The target was the toxin HicA from an Actinomycetes bacterium.

Target sequence: MKKIEKSLRNLRNNPENAQFAELLAVCVYFFGKPHRHGGSHIVFRTGLLEDPRIVIQARGKSAMGYQVRQLLMLIDKMERDSSHD

Starting antibody Fv, numbered sequentially along each chain: VH: DVQLQESGPSLVKPSQTLSLTCSVTGDSITSGDWSWIRKFPGNRLEYMGYVGYDGDTYYNPSLKSRISITRDTSKNQYYLDLNSVTTEDTATYYCANLPLGYWGQGTLVTVSA VL: DIVLTQSPATLSVTPGNSVSLSCRASQSFFVILHWYQQKSHESPRLLIKYKRKRESGIPSRFSGSGSGTDFTLSINSVETEDFGMYFCQQLFQQLYTFGGGTKLEIK

Predicted structure:
Amino acid sequence: MKKIEKSLRNLRNNPENAQFAELLAVCVYFFGKPHRHGGSHIVFRTGLLEDPRIVIQARGKSAMGYQVRQLLMLIDKMERDSSHD
Amino acid sequence: DVQLQESGPSLVKPSQTLSLTCSVTGDSITSGDWSWIRKFPGNRLEYMGYVGYDGDTYYNPSLKSRISITRDTSKNQYYLDLNSVTTEDTATYYCANLPLGYWGQGTLVTVSA
Amino acid sequence: DIVLTQSPATLSVTPGNSVSLSCRASQSFFVILHWYQQKSHESPRLLIKYKRKRESGIPSRFSGSGSGTDFTLSINSVETEDFGMYFCQQLFQQLYTFGGGTKLEIK
Repeated sequence: MKKIEKSLRNLRNNPENAQFAELLAVCVYFFGKPHRHGGSHIVFRTGLLEDPRIVIQARGKSAMGYQVRQLLMLIDKMERDSSHD
Repeated sequence: DVQLQESGPSLVKPSQTLSLTCSVTGDSITSGDWSWIRKFPGNRLEYMGYVGYDGDTYYNPSLKSRISITRDTSKNQYYLDLNSVTTEDTATYYCANLPLGYWGQGTLVTVSA
Repeated sequence: DIVLTQSPATLSVTPGNSVSLSCRASQSFFVILHWYQQKSHESPRLLIKYKRKRESGIPSRFSGSGSGTDFTLSINSVETEDFGMYFCQQLFQQLYTFGGGTKLEIK
């Protein structure tokens, strides 16, 4: 099983308690090198018109749950046929 | 509506620097990422890189020792410099905003002695 | 790095017939695949984004399908205006990669 598929499953199963390191790893896998903005915020370019950037930040060792959900929604959109872009 | 227009020389000698300008109207170049792409004789497309909304850049690794993409936000223009060209750099060069699906008309640059 | 392999290189078709154009990716897990058309002396035109979503103004005879590493652009009932080059394009980790193209020509 690919490591990224396991990470995505973990994030989907429990977004509110996700580890920041795991959220970061998934973002790096899909979007490549991050861009720093404002020190504590990490920014990724997505290449998508509707969601051109994703911003993440740690809360201690934890990811912020809403950022995990935003990432998962974006990934789901990219994997599905959508009539509402 | 966003429009992109390439300009620059159509003929460049080997070992020189190829320099092109993309003029953008209808949107600010600080609103997105702005790219250069080229099409070789034989119809192969190659992504060259972008300059971002914040001035950061990305270059295709195959070109990174030779390529520079810069911008002038006051003129709403961005630029391609490709150093040390050879005849294999002969191509049609496009500027583009790829997420929006907007491309310039393209400009043919021939590298010849 | 991701390689997109398009086949066939040239496809000859009589107008009114249907065709399928293939794009195969060297990597099974990537996020964005688009299809472009480029007619002679024109800039590339985005047809399909996100594998299946037709752009505004694109006729319904164009459709995209596929998953994993195998993707298809289908053109039902080809019209004379459809002849030209077709490219698949993907974005992964900030690098855009194009396939080698399929030339659609009149039989």

All structures and changes in binding reported here were predicted, not measured.

Round 1 tested VL I32Y/L95K. VL Ile32, in CDR-L1, lay against target Leu48 and Met78; VL Leu95 had no steady contact. Swapping these in left a weaker predicted binder, so the starting design remained the reference. The tyrosine kept only Met78 and the lysine found no partner, leaving either as a possible cause.

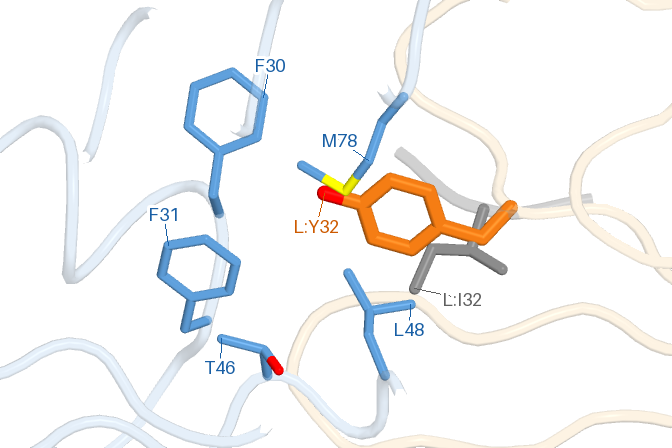
VL I32Y near target Thr46, Leu48 and Met78, with the old side chain gray, the new one orange and target residues blue. Dashes in these pictures mark polar contacts in a single prediction; only those that persist from model to model count as bonds in the text.

Round 2 tested VL F29V/V31I/R52S. VL Phe29 touched target Ile4, Leu8 and Tyr29, VL Val31 grazed Met78, and VL Arg52 met Asp81. Note on this trio: predicted binding went down. VL Val29 reached only target Met1, VL Ile31 still grazed Met78, and VL Ser52 moved to Ser82. Losing the aromatic contacts may have mattered in this pose.

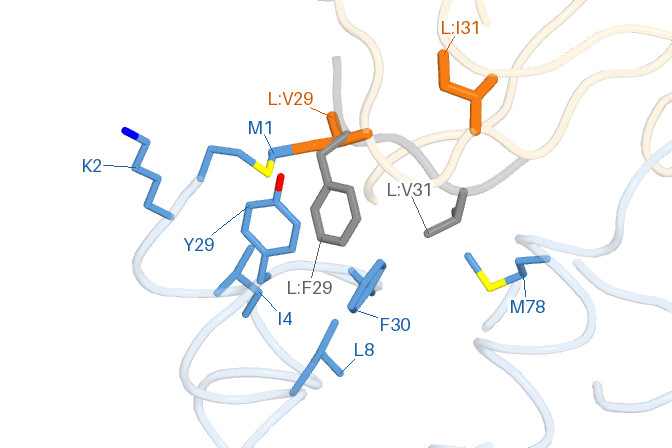
VL F29V/V31I near target Ile4, Leu8, Tyr29 and Met78.

Round 3 paired VL I32Y with VL L91N, replacing the contacts of VL Ile32 with target Leu48 and Met78 and of VL Leu91 with Gly47. The pair improved predicted affinity and became the reference. The tyrosine now hydrogen-bonded to the target's Thr46 backbone and packed against Thr46, Gly47 and Met78. VL Asn91 hardly reached Gly47, perhaps leaving the ring room it had lacked in round 1.

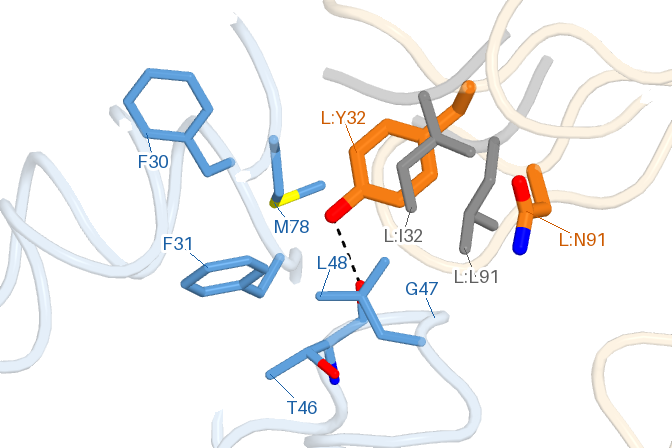
VL I32Y/L91N near target Thr46, Gly47, Leu48 and Met78.

Round 4 tested VH Y50D/P99F, where the tyrosine rested on target Arg45 and the proline on Leu49. The swap gave an about equally good predicted binder and was not kept. VH Phe99 covered target Gly47 to Leu49, and VH Asp50 formed a salt bridge with Arg45. However, VH Asp33 switched from Arg45 to Arg53, so gains and losses probably cancelled.

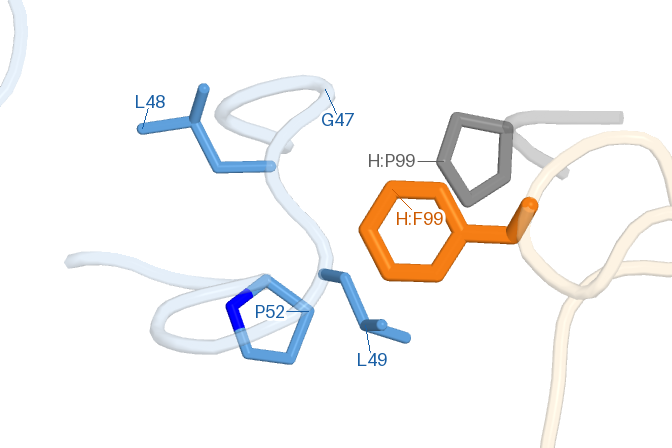
VH P99F near target Gly47, Leu48 and Leu49.

Round 5 tested VH D33I and VL V31D. VH Asp33, in CDR-H1, was salt-bridged to target Arg45, and VL Val31 touched Met78 and Ser82. Predicted binding fell sharply, and no reliable pose emerged. Removing a charge pair and placing a carboxylate against methionine could both have hurt.

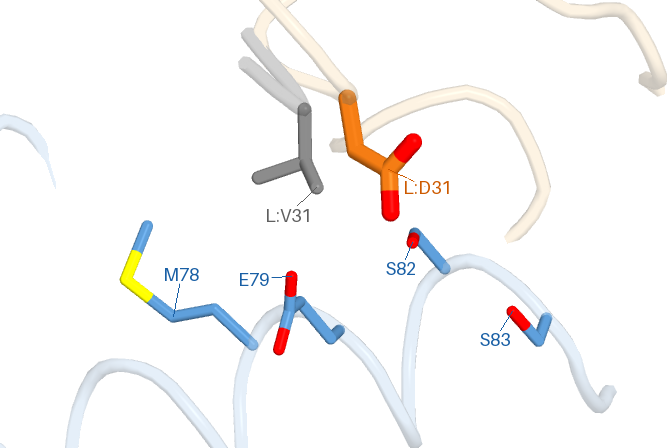
VL V31D, laid onto the earlier design's pose, near target Met78 and Ser82.

Round 6 tested VH Y53D and VL R52K/Q94N. VH Tyr53 contacted target His37, Arg45 and Arg53; VL Arg52 touched Ser82 and Ser83; VL Gln94 bonded to the Arg45 backbone. Predicted affinity stayed about as it was, as did the reference. VH Asp53 paired with target Arg53, and both VL replacements added backbone hydrogen bonds. VH Asp54 lost its bridge to target Arg45, possibly offsetting these gains.

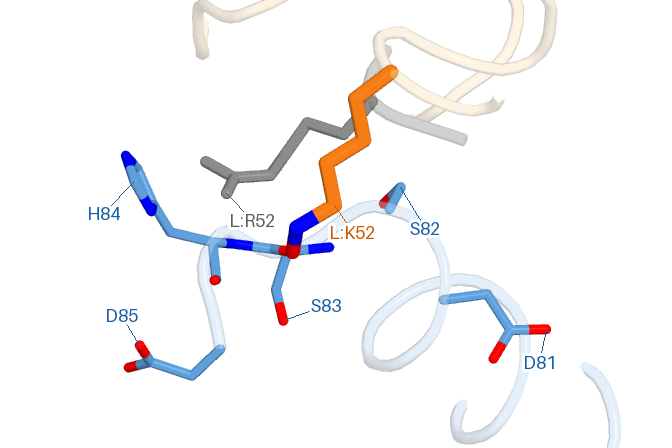
VL R52K near target Asp81, Ser82 and Ser83.

Round 7 tested VH S31L and VL Y32F. The serine skimmed target Arg53, while the tyrosine held Thr46, Gly47 and Met78. Swapping them left a much weaker predicted binder. The pose shifted, the leucine found no steady partner, and the phenylalanine retained only Met78. The missing hydroxyl had probably anchored the ring to the Thr46 backbone.

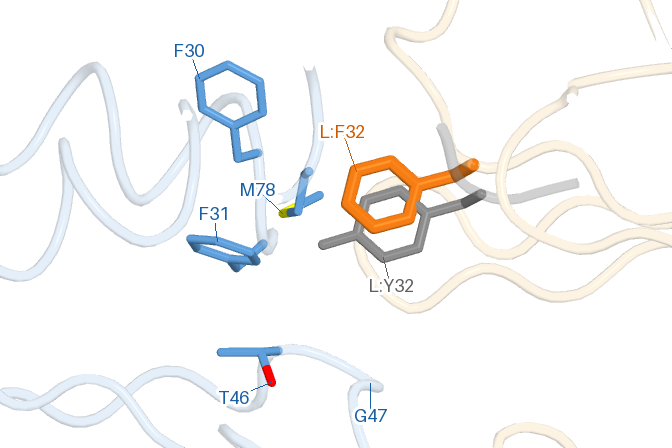
VL Y32F near target Thr46, Gly47 and Met78.

Round 8 tested VL F30Y/V31I. VL Phe30 lay against target Phe30, Met78 and Glu79, and VL Val31 against Met78 and Ser82. Note on this pair: predicted binding went up, making it the reference. The tyrosine traded Met78 for Ser82, the isoleucine added Asp81, and VL Tyr32 and Tyr50 gained target Leu48 and Leu49, respectively. Slightly larger side chains seemed to fit this partly polar helix better.

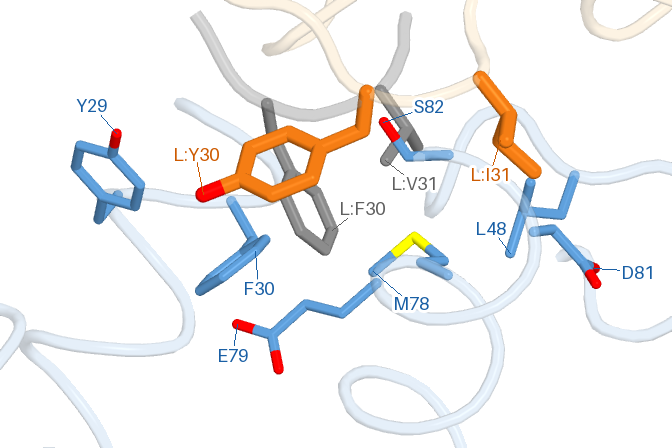
VL F30Y/V31I near target Phe30, Met78, Glu79, Asp81 and Ser82.

Round 9 tested VH Y50W and VL F92I, whose original rings rested on target Arg45 and Phe30, respectively. These substitutions greatly weakened predicted affinity, and the model settled on no dependable pose. Crowding by tryptophan or the loss of an aromatic pairing could have been responsible.

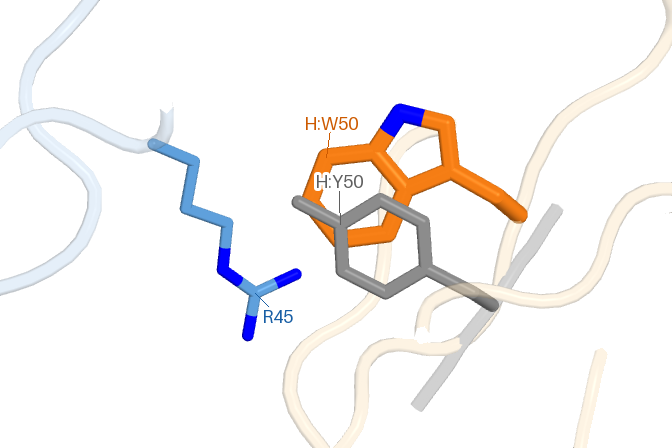
VH Y50W beside target Arg45.

Round 10 tested VH Y53D and VL Y32I/R52K. VH Tyr53 touched target Arg45 and Arg53, VL Tyr32 spanned Thr46 to Leu48 and Met78, and VL Arg52 engaged Asp81, His84 and Asp85. The result was a far weaker predicted binder. The aspartate again paired with Arg53, but the isoleucine kept only Leu48 and the lysine merely brushed Asp85. Round 6 had tolerated the other two substitutions, on an earlier reference, making VL Y32I the likeliest cause.

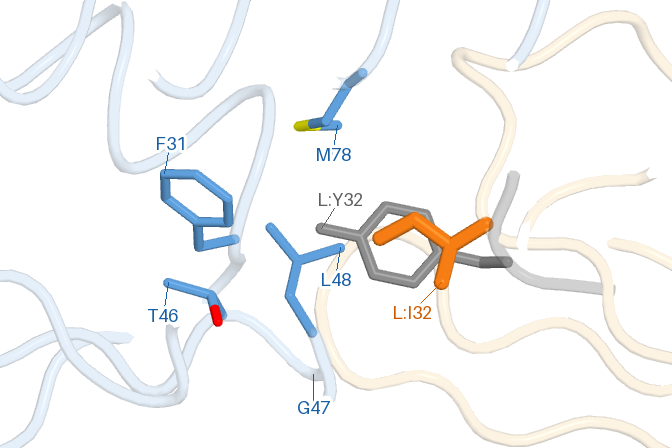
VL Y32I near target Thr46, Gly47, Leu48 and Met78.

Round 11 tested VH D33S and VL Y30I/Y50R. VH Asp33 bridged to target Arg45, VL Tyr30 touched Phe30, Glu79 and Ser82, and VL Tyr50, in CDR-L2, held Gly47 to Leu49. Predicted binding dropped steeply, with no trustworthy pose. A salt bridge and two packing rings went together, so their effects could not be separated.

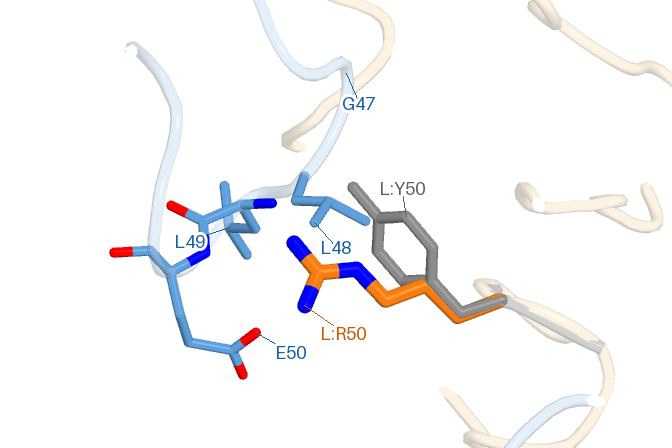
VL Y50R, laid onto the earlier design's pose, near target Gly47, Leu48 and Leu49.

Round 12 tested VH D33R and VL Y32R/R52K, replacing the partners of target Arg45, the Thr46 loop and Asp81, respectively. Note re this set: predicted affinity weakened greatly. The placement was uncertain, but one new arginine would probably repel target Arg45, and the other would bring charge into a largely nonpolar patch.

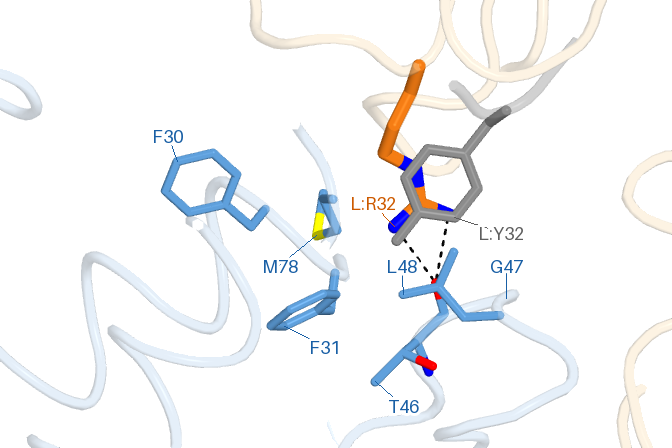
VL Y32R near target Thr46, Leu48 and Met78.

Round 13 tested VH Y50T/D54A/D56G in CDR-H2. The tyrosine packed against target Arg45, both aspartates bridged to it, and VH Asp54 also bonded to His35. Swapping in the three left a weaker predicted binder. Only the alanine still grazed the target, at His35, suggesting that these side chains were too short and neutral to hold Arg45.

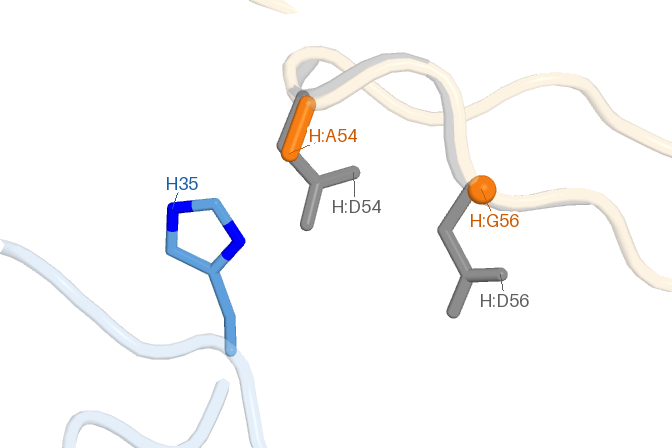
VH D54A/D56G near target His35, with the old binder laid onto the new pose.

Round 14 tested VH D33N/D56E and VL I31L. Both aspartates paired with target Arg45, and the isoleucine touched Met78, Asp81 and Ser82. Predicted binding went down sharply. The glutamate preserved its bridge, but the asparagine scarcely reached Arg45 and the leucine kept only Ser82. Lost charge and altered branching probably both contributed.

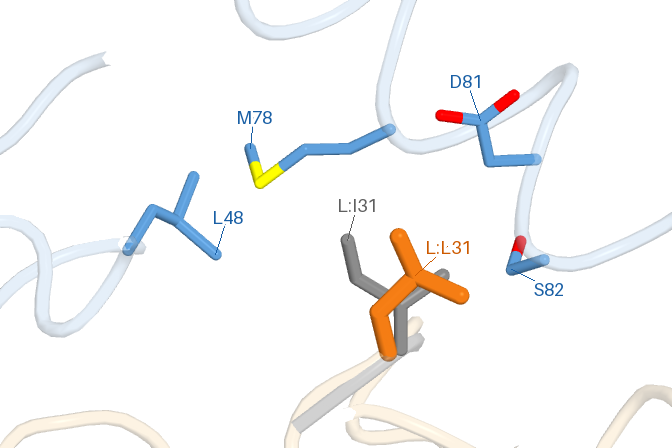
VL I31L near target Met78, Asp81 and Ser82.

Round 15 tested VH D56W/G101S and VL F29V. Only VH Asp56 had a steady contact, its bridge to target Arg45. The combination improved predicted affinity and became the reference. The tryptophan lay against target Lys33 and His35, while the serine and valine made no lasting contacts. Its broad ring plausibly outweighed the lost bridge, since VH Asp33 and Asp54 still held target Arg45, though it was never tested alone.

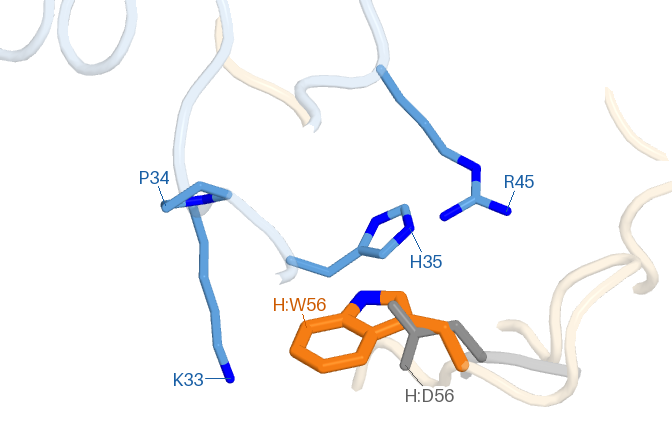
VH D56W near target Lys33, His35 and Arg45.

Round 16 tested VH D33N and VL Y30F/Y50W. VH Asp33 paired with target Arg45, VL Tyr30 touched Phe30, Met78, Glu79 and Ser82, and VL Tyr50 covered Gly47 to Leu49. The swap produced a weaker predicted binder. The asparagine lost the salt bridge, the phenylalanine lost Ser82, and the tryptophan lost Leu49 and a bond to the Gly47 backbone. Similar shapes apparently could not replace the polar groups.

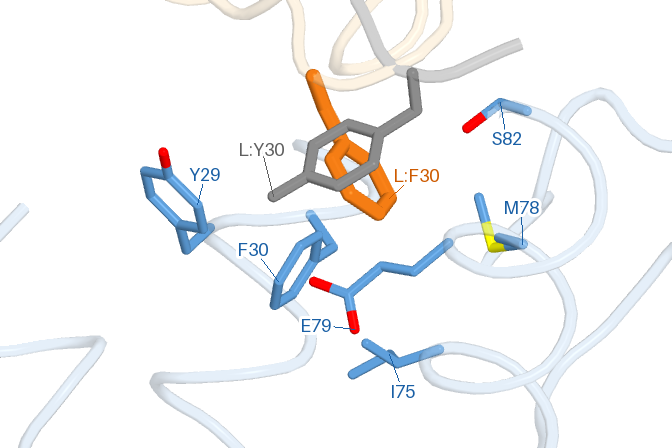
VL Y30F near target Phe30, Met78, Glu79 and Ser82.

Round 17 tested VL Y32F/F92L. VL Tyr32 bonded to the target's Thr46 backbone, and VL Phe92, in CDR-L3, rested on target Tyr29 and Phe30. Note on this pair: predicted binding fell far. The new phenylalanine kept most of the packing but lost Thr46, again implicating the hydroxyl, while the leucine only skimmed target Phe30.

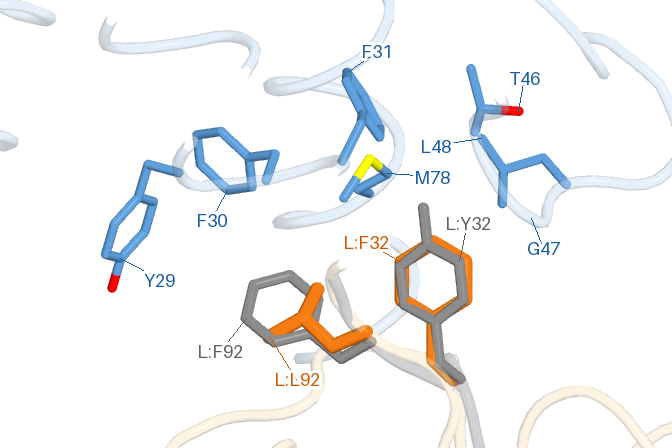
VL Y32F/F92L near target Tyr29, Phe30, Thr46 and Met78.

Round 18 tested VL K51R/N91D. The lysine bonded to the target backbone at Asp81, Ser82 and His84; the asparagine grazed Gly47. Predicted affinity weakened greatly. The arginine exchanged the Ser82 bond for packing and a bridge to Asp85, and the aspartate had no steady partner. These contacts did not explain so large a loss, though an unpaired charge at the interface might.

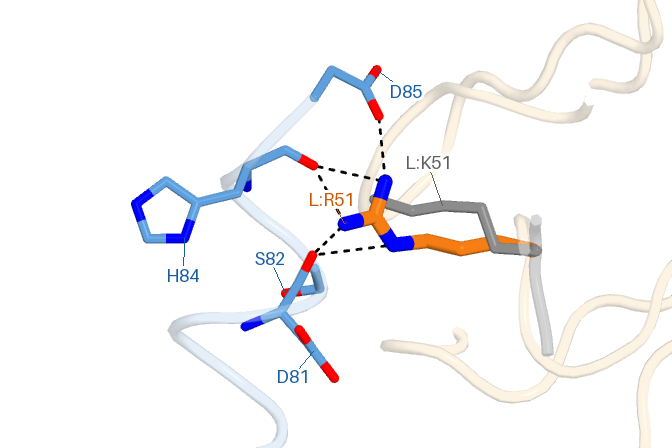
VL K51R near target Asp81, Ser82, His84 and Asp85.

The best design came from round 15 and carried VH D56W/G101S and VL F29V/F30Y/V31I/I32Y/L91N. It was predicted to bind far better than the start, with a confidently modelled interface.

Final sequence: VH: DVQLQESGPSLVKPSQTLSLTCSVTGDSITSGDWSWIRKFPGNRLEYMGYVGYDGWTYYNPSLKSRISITRDTSKNQYYLDLNSVTTEDTATYYCANLPLSYWGQGTLVTVSA VL: DIVLTQSPATLSVTPGNSVSLSCRASQSVYIYLHWYQQKSHESPRLLIKYKRKRESGIPSRFSGSGSGTDFTLSINSVETEDFGMYFCQQNFQQLYTFGGGTKLEIK

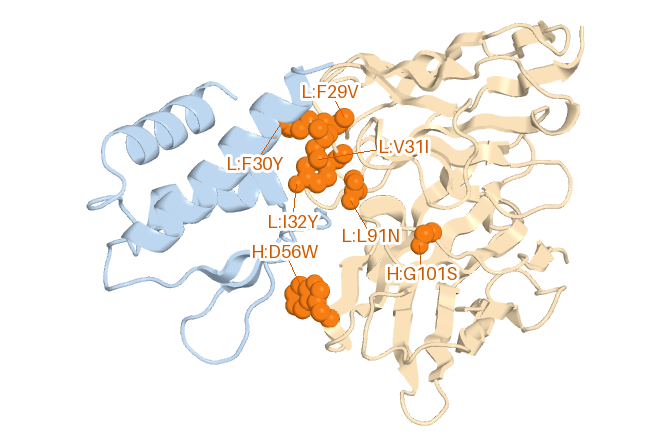
The final complex, with the target pale blue, the binder pale orange and side chains differing from the start as orange spheres.

The predictions favored surrounding target Arg45 with acids and rings: VH Asp33, Asp54, Tyr50 and Tyr53, with VH Trp56 covering nearby target Lys33 and His35. The target's Thr46 to Leu49 loop suited VL Tyr32 and Tyr50, which combined packing with backbone hydrogen bonds. The target helices suited aromatic VL Tyr30 and Phe92 and branched VL Ile31, while VL Lys51 held the backbone around target Ser82.

Although substitutions were always tested in groups, the predictions most consistently disfavored replacing VH Asp33 or VL Tyr32, even with asparagine or phenylalanine, respectively. More tentatively, they argued against stripping CDR-H2 to small side chains, removing the ring at VL 92, or adding charge at VL 31, 50 or 91.